Side-chain requirements for a nanobody against a Streptomyces allene oxide cyclase barrel-like domain

A surface that combines nonpolar strands with charged loops poses a double chemical problem. A binder must cover the hydrophobic side chains closely enough to exclude water, while compensating any polar group that loses water in the process. The site considered here, on an allene oxide cyclase barrel-like domain-containing protein from Streptomyces, is of this kind: valine, leucine and isoleucine lie on its strands, and glutamate, aspartate and arginine in its loops. All structures and outcomes described are computed, and no affinity has been measured.

The target sequence, which may be one domain of the protein, is: MQQTRFSANSEGSPAQGDRTVFRSLLFDTDDKNQVGETDGTCTTTTVENGGAEECVVTYTLAGGRLSVQGMVFGVLTTGRPTLPPPSFDNAITGGTGEFDQARGQVHADTIGTGKRRCTIDLDR

The starting binder, a nanobody of 123 residues, is: QVQLQESGGGLVQAGGSLRLSCAASGQTRNIIRMGWFRQAPGKEREFVALILLISGKTYYADSVQGRFTISRDNAETTVYLQMNSLKPEDTAVYYCAALLLFSPLGSDGYDYWGQGTQVTVSS

The predicted pose of the binder on its target:
């Protein structure tokens, strides 16, 4: 995973308007073959109550690209053990190539240290 | 894993019609594209038609445009090839193929193929 954070204030503390730019690789369920990647940005909407960010993500897959958007909560953890990030659903808002006219949801679960399982549920 | 089974081939006179079926089984919810290909003896396998299962868009080889129609049954992930105005040059083994959502990057074809069904068009 490649990630860069841009602070919205001069002091670098977590703040509304912080921006994270990221790239993550997608593998099949055996972690053997790369099947795609995700690229996107998240913008911090609040730093309270564990924080929240709004994300826009492009999934690049063999058949084309999916546009995905939604909120992630519980993203700020400091100084103590925390629950794993909660599972979340993001909307599939469109696509290209094989995914032209795509709609649906992506469900994300934390399944280990630094690992998330993405379930892509496309409307037919 | 996905298995594809073609059916509906046979012998038909020129100008006649046939309808081929390709039934998919297994993890069929991951299929995003299905297509038909054909191979005549001594020739390379050639594209006939495809359907994008998310959008419903269809594409055809020039040689069959206007004569063949690909369609699907949404409930069972079965695709059909309606072949009208058949010509002797349509004689070939017809193969069904499927592309999956999570194909390895760098793939530029289909992940699964059926065993084929013979279509013979007589004069």
């Amino acid at each position: 995973m490649q990630q860069t954070r841009f602070s919205a204030n001069s002091e670098g503390s977590p703040a509304q308007g912080d921006r994270t730019v990221f790239r993550s690789l997608l593998f099949d369920t055996d972690d053997k073959n790369q099947v795609g990647e995700t690229d996107g940005t998240c913008t911090t909407t609040t730093v309270e109550n564990g924080g929240a960010e709004e994300c826009v993500v492009t999934y690049t897959l063999a058949g084309g690209r999916l546009s995905v958007q939604g909120m992630v909560f519980g993203v700020l953890t400091t100084g103590r053990p925390t629950l794993p990030p909660p599972s979340f659903d993001n909307a599939i808002t469109g696509g290209t190539g094989e995914f032209d006219q795509a709609r649906g949801q992506v469900h994300a679960d934390t399944i280990g240290t630094g690992k998330r399982r993405c379930t892509i549920d496309l409307d037919r | 894993q996905v298995q594809l089974q073609e059916s509906g081939g046979g012998l038909v006179q020129a100008g006649g019609s046939l309808r081929l079926s390709c039934a998919a089984s297994g993890q069929t919810r991951n299929i995003i594209r299905m297509g038909w290909f054909r191979q005549a003896p001594g020739k390379e396998r050639e594209f006939v038609a495809l359907i994008l299962l998310i959008s419903g868009k269809t594409y055809y080889a020039d040689s069959v445009q206007g004569r063949f129609t690909i369609s699907r049954d949404n409930a069972e992930t079965t695709v059909y090839l309606q072949m009208n105005s058949l010509k002797p040059e349509d004689t070939a083994v017809y193969y069904c193929a499927a592309l999956l959502l999570f194909s390895p990057l760098g793939s530029d074809g289909y992940d699964y193929w059926g065993q084929g069904t013979q279509v013979t068009v007589s004069s």

Numbering is sequential along each chain and follows no antibody scheme. In the starting model, the binder's Arg29, Arg33 and Lys57 form salt bridges with the target's Asp121, Glu98 and Asp100, respectively. Its Ile54, Leu101, Phe102 and Leu105 supply much of the nonpolar contact. Each variant carries replacements in the binder and is compared with the incumbent, the best design up to that point.

Under Leu52Phe/Ile54Glu, both in CDR2, predicted affinity for the target falls sharply. In the incumbent, Leu52 only grazes the target's Gly97 and Glu98, whereas Ile54 rests against its Ala102 and Leu122. The variant cannot be placed reliably on the target. Burying a carboxylate against nonpolar residues would be costly, although this pair alone cannot assign the blame.

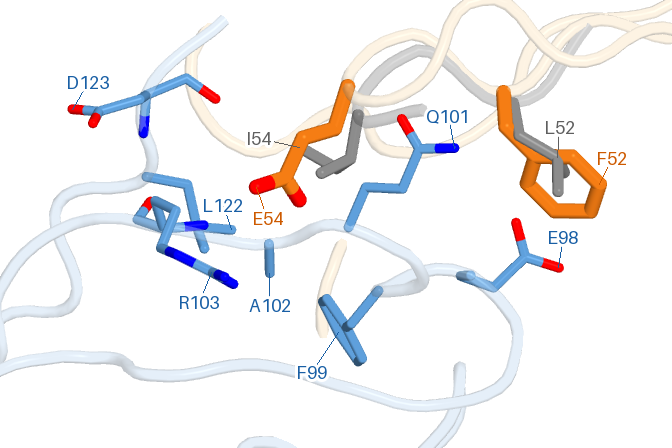
Leu52Phe/Ile54Glu laid onto the earlier pose near the target's Glu98, Ala102 and Leu122, with old side chains in gray, new ones in orange and target residues in blue. The close-ups each come from a single predicted structure, whose polar contacts are dashed; the text goes by what most predictions agree on, which may be fewer bonds.

Introducing Pro104Phe into CDR3 greatly decreases predicted affinity. The proline has only marginal contact with the target's Gln34, Val35 and Ala62, and the variant yields no dependable binding model. Since proline restricts the backbone, its value may lie in shaping the loop, though the bulk of phenylalanine could also interfere.

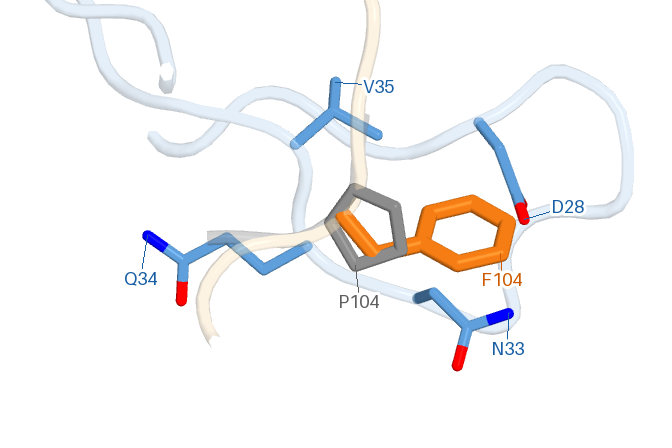
Pro104Phe beside the target's Asn33, Gln34 and Val35.

In the Ser103Thr variant, modelled binding is essentially preserved. This CDR3 serine skims the target's Val35 and Ala62, and threonine settles against Ala62. The added methyl group appears to fit without useful gain, so serine stays.

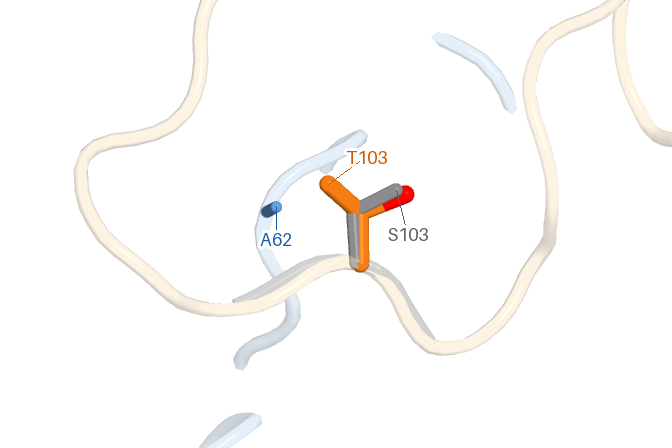
Ser103Thr beside the target's Ala62.

The CDR3 replacement Pro104Leu weakens predicted binding. Proline's light contacts with the target's Gln34, Val35 and Ala62 give way to an uncertain placement. The loss is smaller than with phenylalanine, but neither hydrophobic side chain substitutes for proline, consistent with a role in loop geometry.

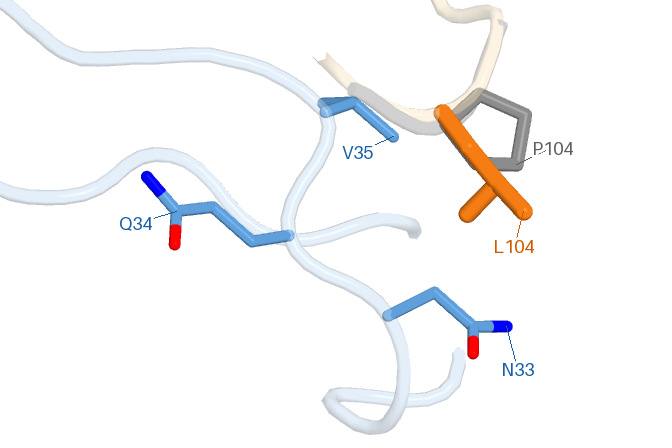
Pro104Leu beside the target's Asn33, Gln34 and Val35.

Under Leu100Asp/Ser103Gly, both in CDR3, computed affinity goes down. Leu100 has no persistent target contact and Ser103 only a faint one, and the variant's position on the target is unresolved. Glycine may loosen the loop, but its effect cannot be separated from that of the new charge.

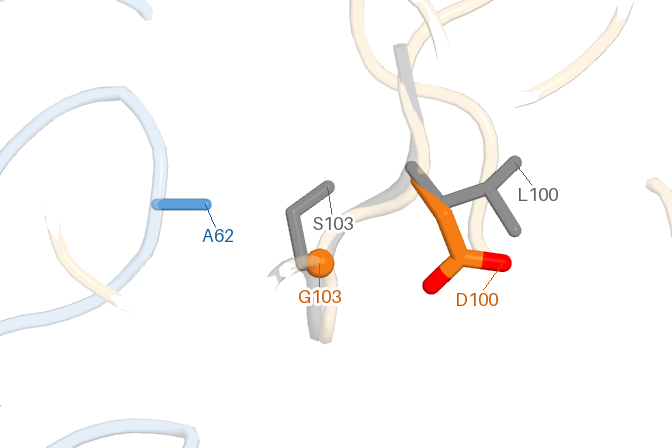
Leu100Asp/Ser103Gly with the target's Ala62.

Introducing Lys57Arg/Leu105Tyr, in CDR2 and CDR3 respectively, lowers predicted affinity. Lys57 pairs with the target's Asp100, while Leu105 lies against its Gln34, Val35, Gly36 and Ala62 and makes a backbone-to-backbone hydrogen bond with Gln34. No trustworthy complex emerges. Arginine keeps the charge but alters its geometry, and tyrosine may be too large to lie so close to the strand; either could be responsible.

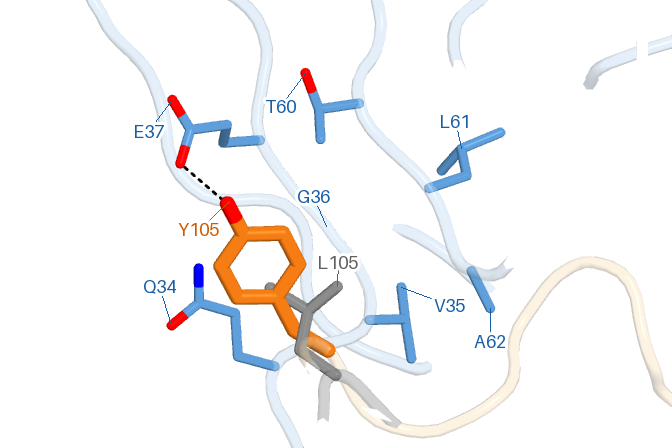
Leu105Tyr beside the target's Gln34, Val35, Gly36 and Leu61.

With Thr28Val/Leu100Asn, modelled binding is about the same. Neither original residue touches the target consistently. Val28, in CDR1, just reaches the target's Arg124, Asn100 remains out of contact, and the binder's Leu101 gains contact with the target's Leu61. Both positions seem peripheral, and the incumbent is retained.

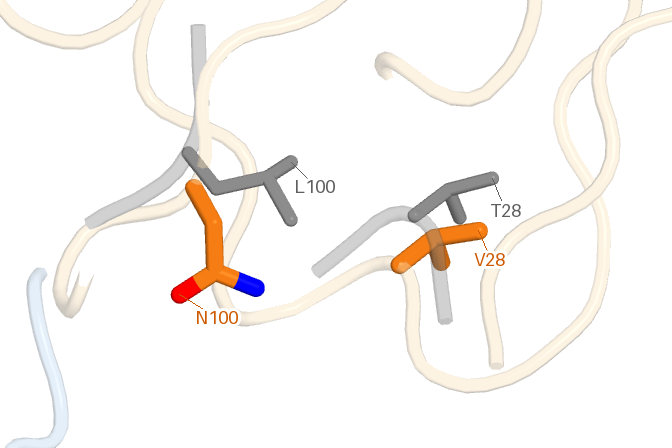
Thr28Val/Leu100Asn, with no target residue near enough to be drawn.

The CDR2 and CDR3 pair Ile54Ser/Pro104Ser markedly weakens predicted binding. Serine offers little to replace isoleucine's contact with the target's Ala102 and Leu122, and it lacks proline's backbone constraint. The variant has no well-defined placement, and both changes are plausible causes.

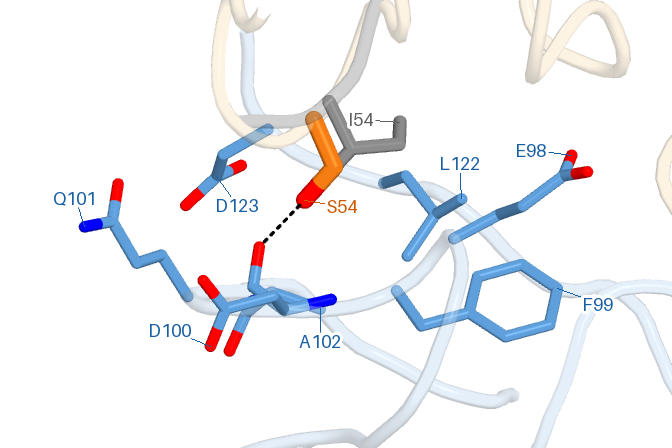
Ile54Ser near the target's Phe99, Ala102 and Leu122.

Under Leu52Phe alone, predicted affinity goes up. Where leucine only brushed the target's Gly97 and Glu98, the ring now lies against Glu98, presumably covering the aliphatic part of its side chain, although the binder's Ile32 loses contact with that glutamate. This variant becomes the incumbent. It also implicates Ile54Glu in the earlier loss, since that is the only difference between the two variants carrying Phe52.

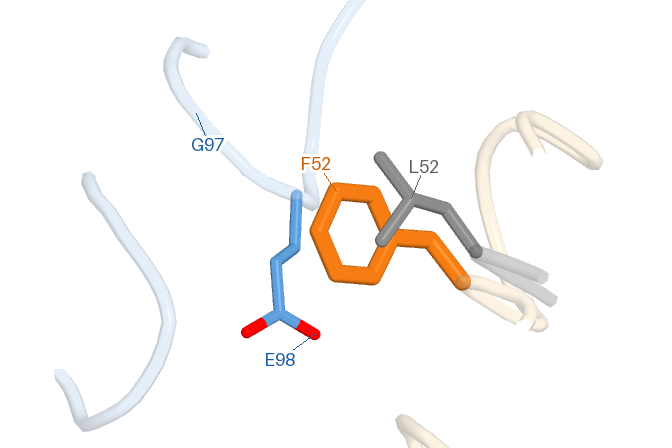
Leu52Phe beside the target's Gly97 and Glu98.

Introducing Leu53Pro/Leu100Ile greatly reduces computed affinity. In this incumbent, Leu53 of CDR2 lightly touches the target's Arg124 and Leu100 of CDR3 its Ala62; the variant cannot be positioned with confidence. Such slight contacts do not explain the loss. Proline may distort the backbone next to the binder's Ile54, but it is not tested alone.

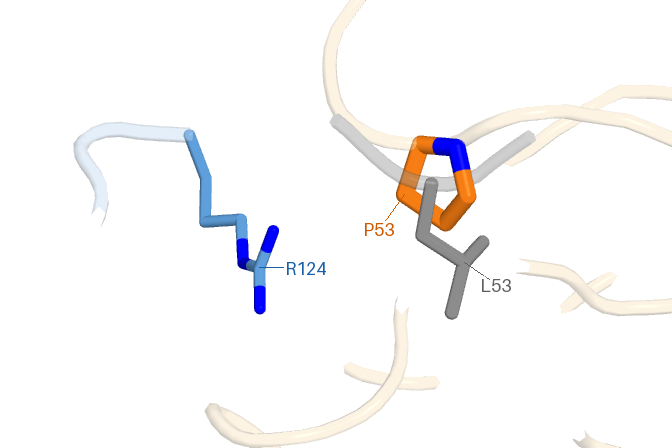
Leu53Pro beside the target's Arg124.

In the Ile54Phe/Phe102Tyr variant, predicted binding is diminished. Ile54 now touches the target's Phe99, Ala102, Leu122 and Arg124, of which phenylalanine retains only Leu122. In CDR3, tyrosine keeps Phe102's contact with the target's Ile120 and adds a hydrogen bond to its backbone, but gives up Val35 and Leu61. The narrower contact at position 54 suggests that a flat ring fits less well than a branched chain, though both positions lose packing.

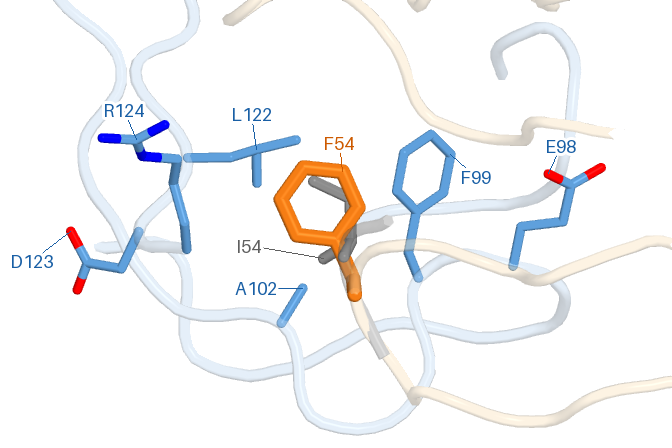
Ile54Phe near the target's Phe99, Ala102, Leu122 and Arg124.

The CDR3 pair Ser103Asp/Leu105Ser severely weakens modelled binding. It puts a charge where serine skirts the target's Val35 and Ala62, and removes the leucine that covers its Gln34, Val35, Gly36 and Leu61. No reliable arrangement results. Either change would be expected to suit this largely nonpolar patch poorly.

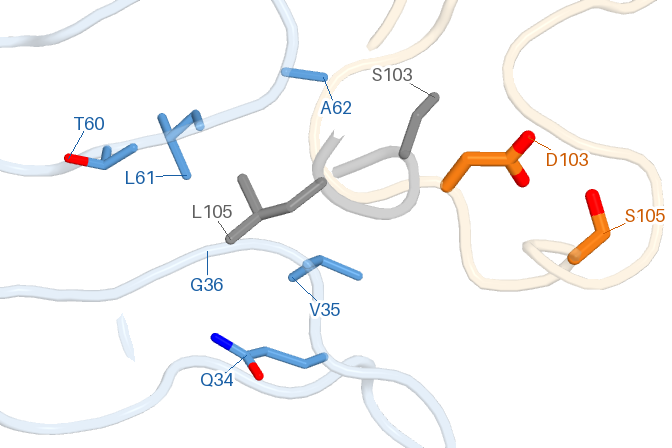
Ser103Asp/Leu105Ser laid onto the earlier pose near the target's Gln34, Val35, Leu61 and Ala62.

Under Ser103Leu, predicted affinity drops steeply. Serine's slight contact with the target's Val35 and Ala62 gives way to an unresolved complex, so greater hydrophobicity is not sufficient here. Given that threonine is tolerated, and that the variants containing glycine or aspartate are not, this position probably prefers a small, neutral hydroxyl side chain.

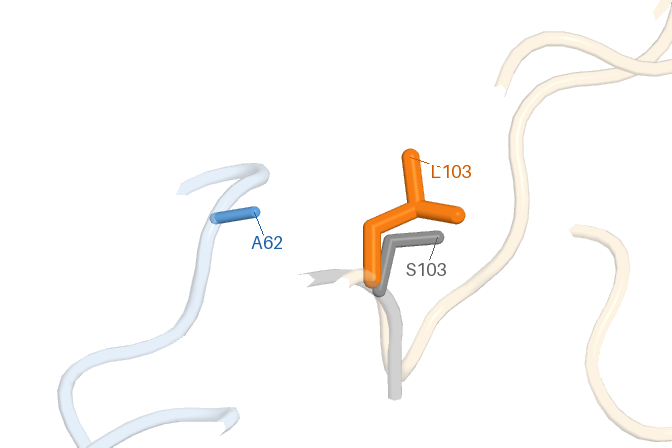
Ser103Leu beside the target's Ala62.

Introducing Arg33Lys/Leu99Lys increases predicted affinity. In CDR1, Lys33 preserves arginine's packing and salt bridge with the target's Glu98. In CDR3, Leu99 scarcely reached that glutamate, whereas Lys99 forms a salt bridge with it, lies against both it and the target's Ala62, and hydrogen-bonds to the Ala62 backbone. Elsewhere, the binder's Thr28 gains a backbone hydrogen bond to the target's Arg124, which Ile54 no longer touches, and its Ser55 meets the target's Gln101. Lysine's long chain and terminal charge seem well matched to this acidic loop, but neither replacement is isolated. Both pass into the new incumbent.

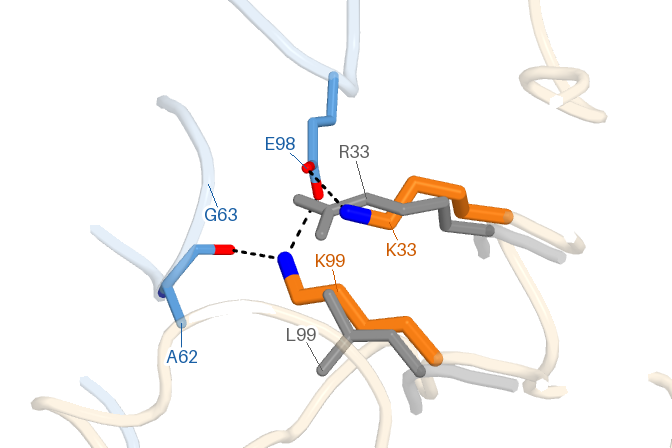
Arg33Lys/Leu99Lys around the target's Ala62, Gly63 and Glu98.

With Arg29Glu/Phe52Pro, computed binding is greatly diminished. The charge reversal in CDR1 removes the salt bridge to the target's Asp121, leaving a backbone hydrogen bond to its Arg124, and Pro52 loses the ring's contact with the target's Glu98. The hydrogen bonds from the binder's Thr28 to Arg124 and from its Lys99 to Ala62 also disappear. Charge repulsion and a distorted CDR2 are both credible explanations.

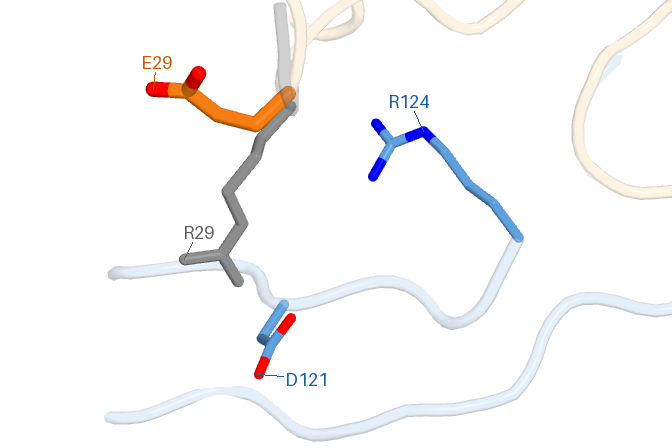
Arg29Glu near the target's Asp121 and Arg124.

The CDR3 pair Leu100Asp/Phe102Tyr strengthens predicted binding. Neither leucine nor aspartate at the binder's position 100 makes a lasting target contact. Tyr102 again trades contact with the target's Val35 and Leu61 for a hydrogen bond to the Ile120 backbone, while still resting on Ile120. Its hydroxyl plausibly satisfies an exposed strand edge, although aspartate could contribute indirectly. Each replacement appeared earlier in an unfavorable pair, which shows how partners and background can obscure an effect. Both are carried forward.

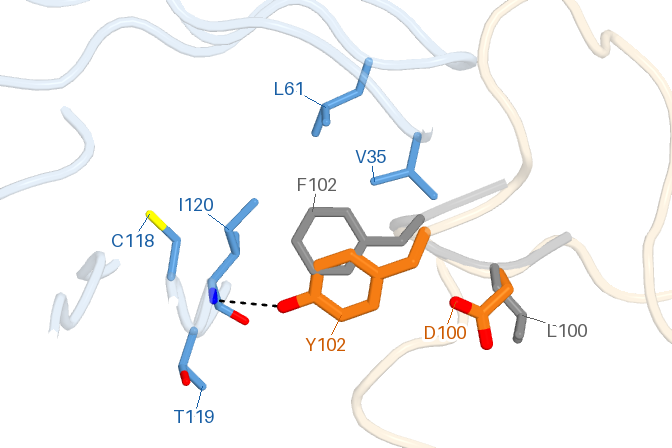
Leu100Asp/Phe102Tyr near the target's Val35, Leu61 and Ile120.

Under the reversion Phe52Leu, predicted affinity holds roughly steady. Leucine now rests on the target's Glu98 as phenylalanine does, although the binder's Lys99 no longer packs against that residue. The ring's earlier advantage thus seems to depend on context, perhaps mattering less once the lysines engage Glu98. Phe52 is retained.

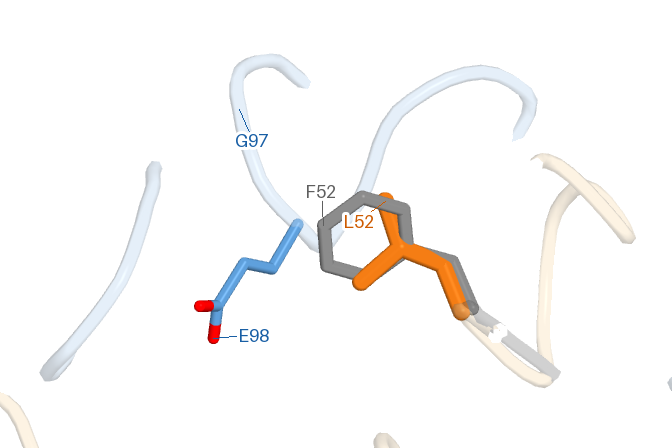
Phe52Leu beside the target's Gly97 and Glu98.

The best design overall therefore carries Arg33Lys/Leu52Phe/Leu99Lys/Leu100Asp/Phe102Tyr. It has a confidently modelled interface and is predicted to bind far better than the starting nanobody. Its sequence is: QVQLQESGGGLVQAGGSLRLSCAASGQTRNIIKMGWFRQAPGKEREFVALIFLISGKTYYADSVQGRFTISRDNAETTVYLQMNSLKPEDTAVYYCAAKDLYSPLGSDGYDYWGQGTQVTVSS

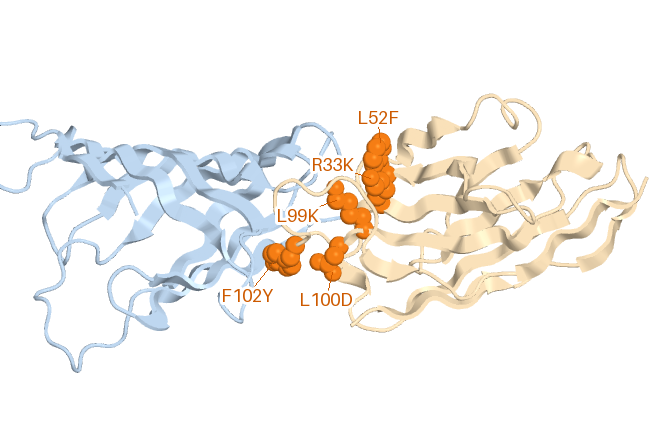
The final complex, with the target in pale blue, the binder in pale orange and side chains that differ from the start as orange spheres.

For this target, the predictions favor positive charge at the acidic loop and closely fitted nonpolar side chains beside it. The binder's Lys33 and Lys99 pair with the target's Glu98, against which phenylalanine or, in this background, leucine at position 52 also packs, and Lys57 pairs with the target's Asp100. Aliphatic residues cover the hydrophobic surface: Ile54 on the target's Phe99, Ala102 and Leu122, Leu101 on its Phe99, Ile120 and Leu122, and Leu105 along its Gln34 to Gly36, Thr60 and Leu61. Hydrogen bonds from Tyr102 and the Leu105 backbone reach the target's main chain at Ile120 and Gln34, while the binder's Thr28 and framework Thr77 engage the target's Arg124.

The predictions also favor keeping proline at binder position 104 and serine or threonine at 103, despite their slight contacts, whereas position 100 can be polar or acidic. They argue most clearly against glutamate at 54, leucine at 103 and large hydrophobic residues at 104. With less certainty, because these changes occur only in pairs, they disfavor serine or phenylalanine at 54, proline at 52 or 53, glycine or aspartate at 103, charge reversal at 29, and replacement of Lys57 or Leu105.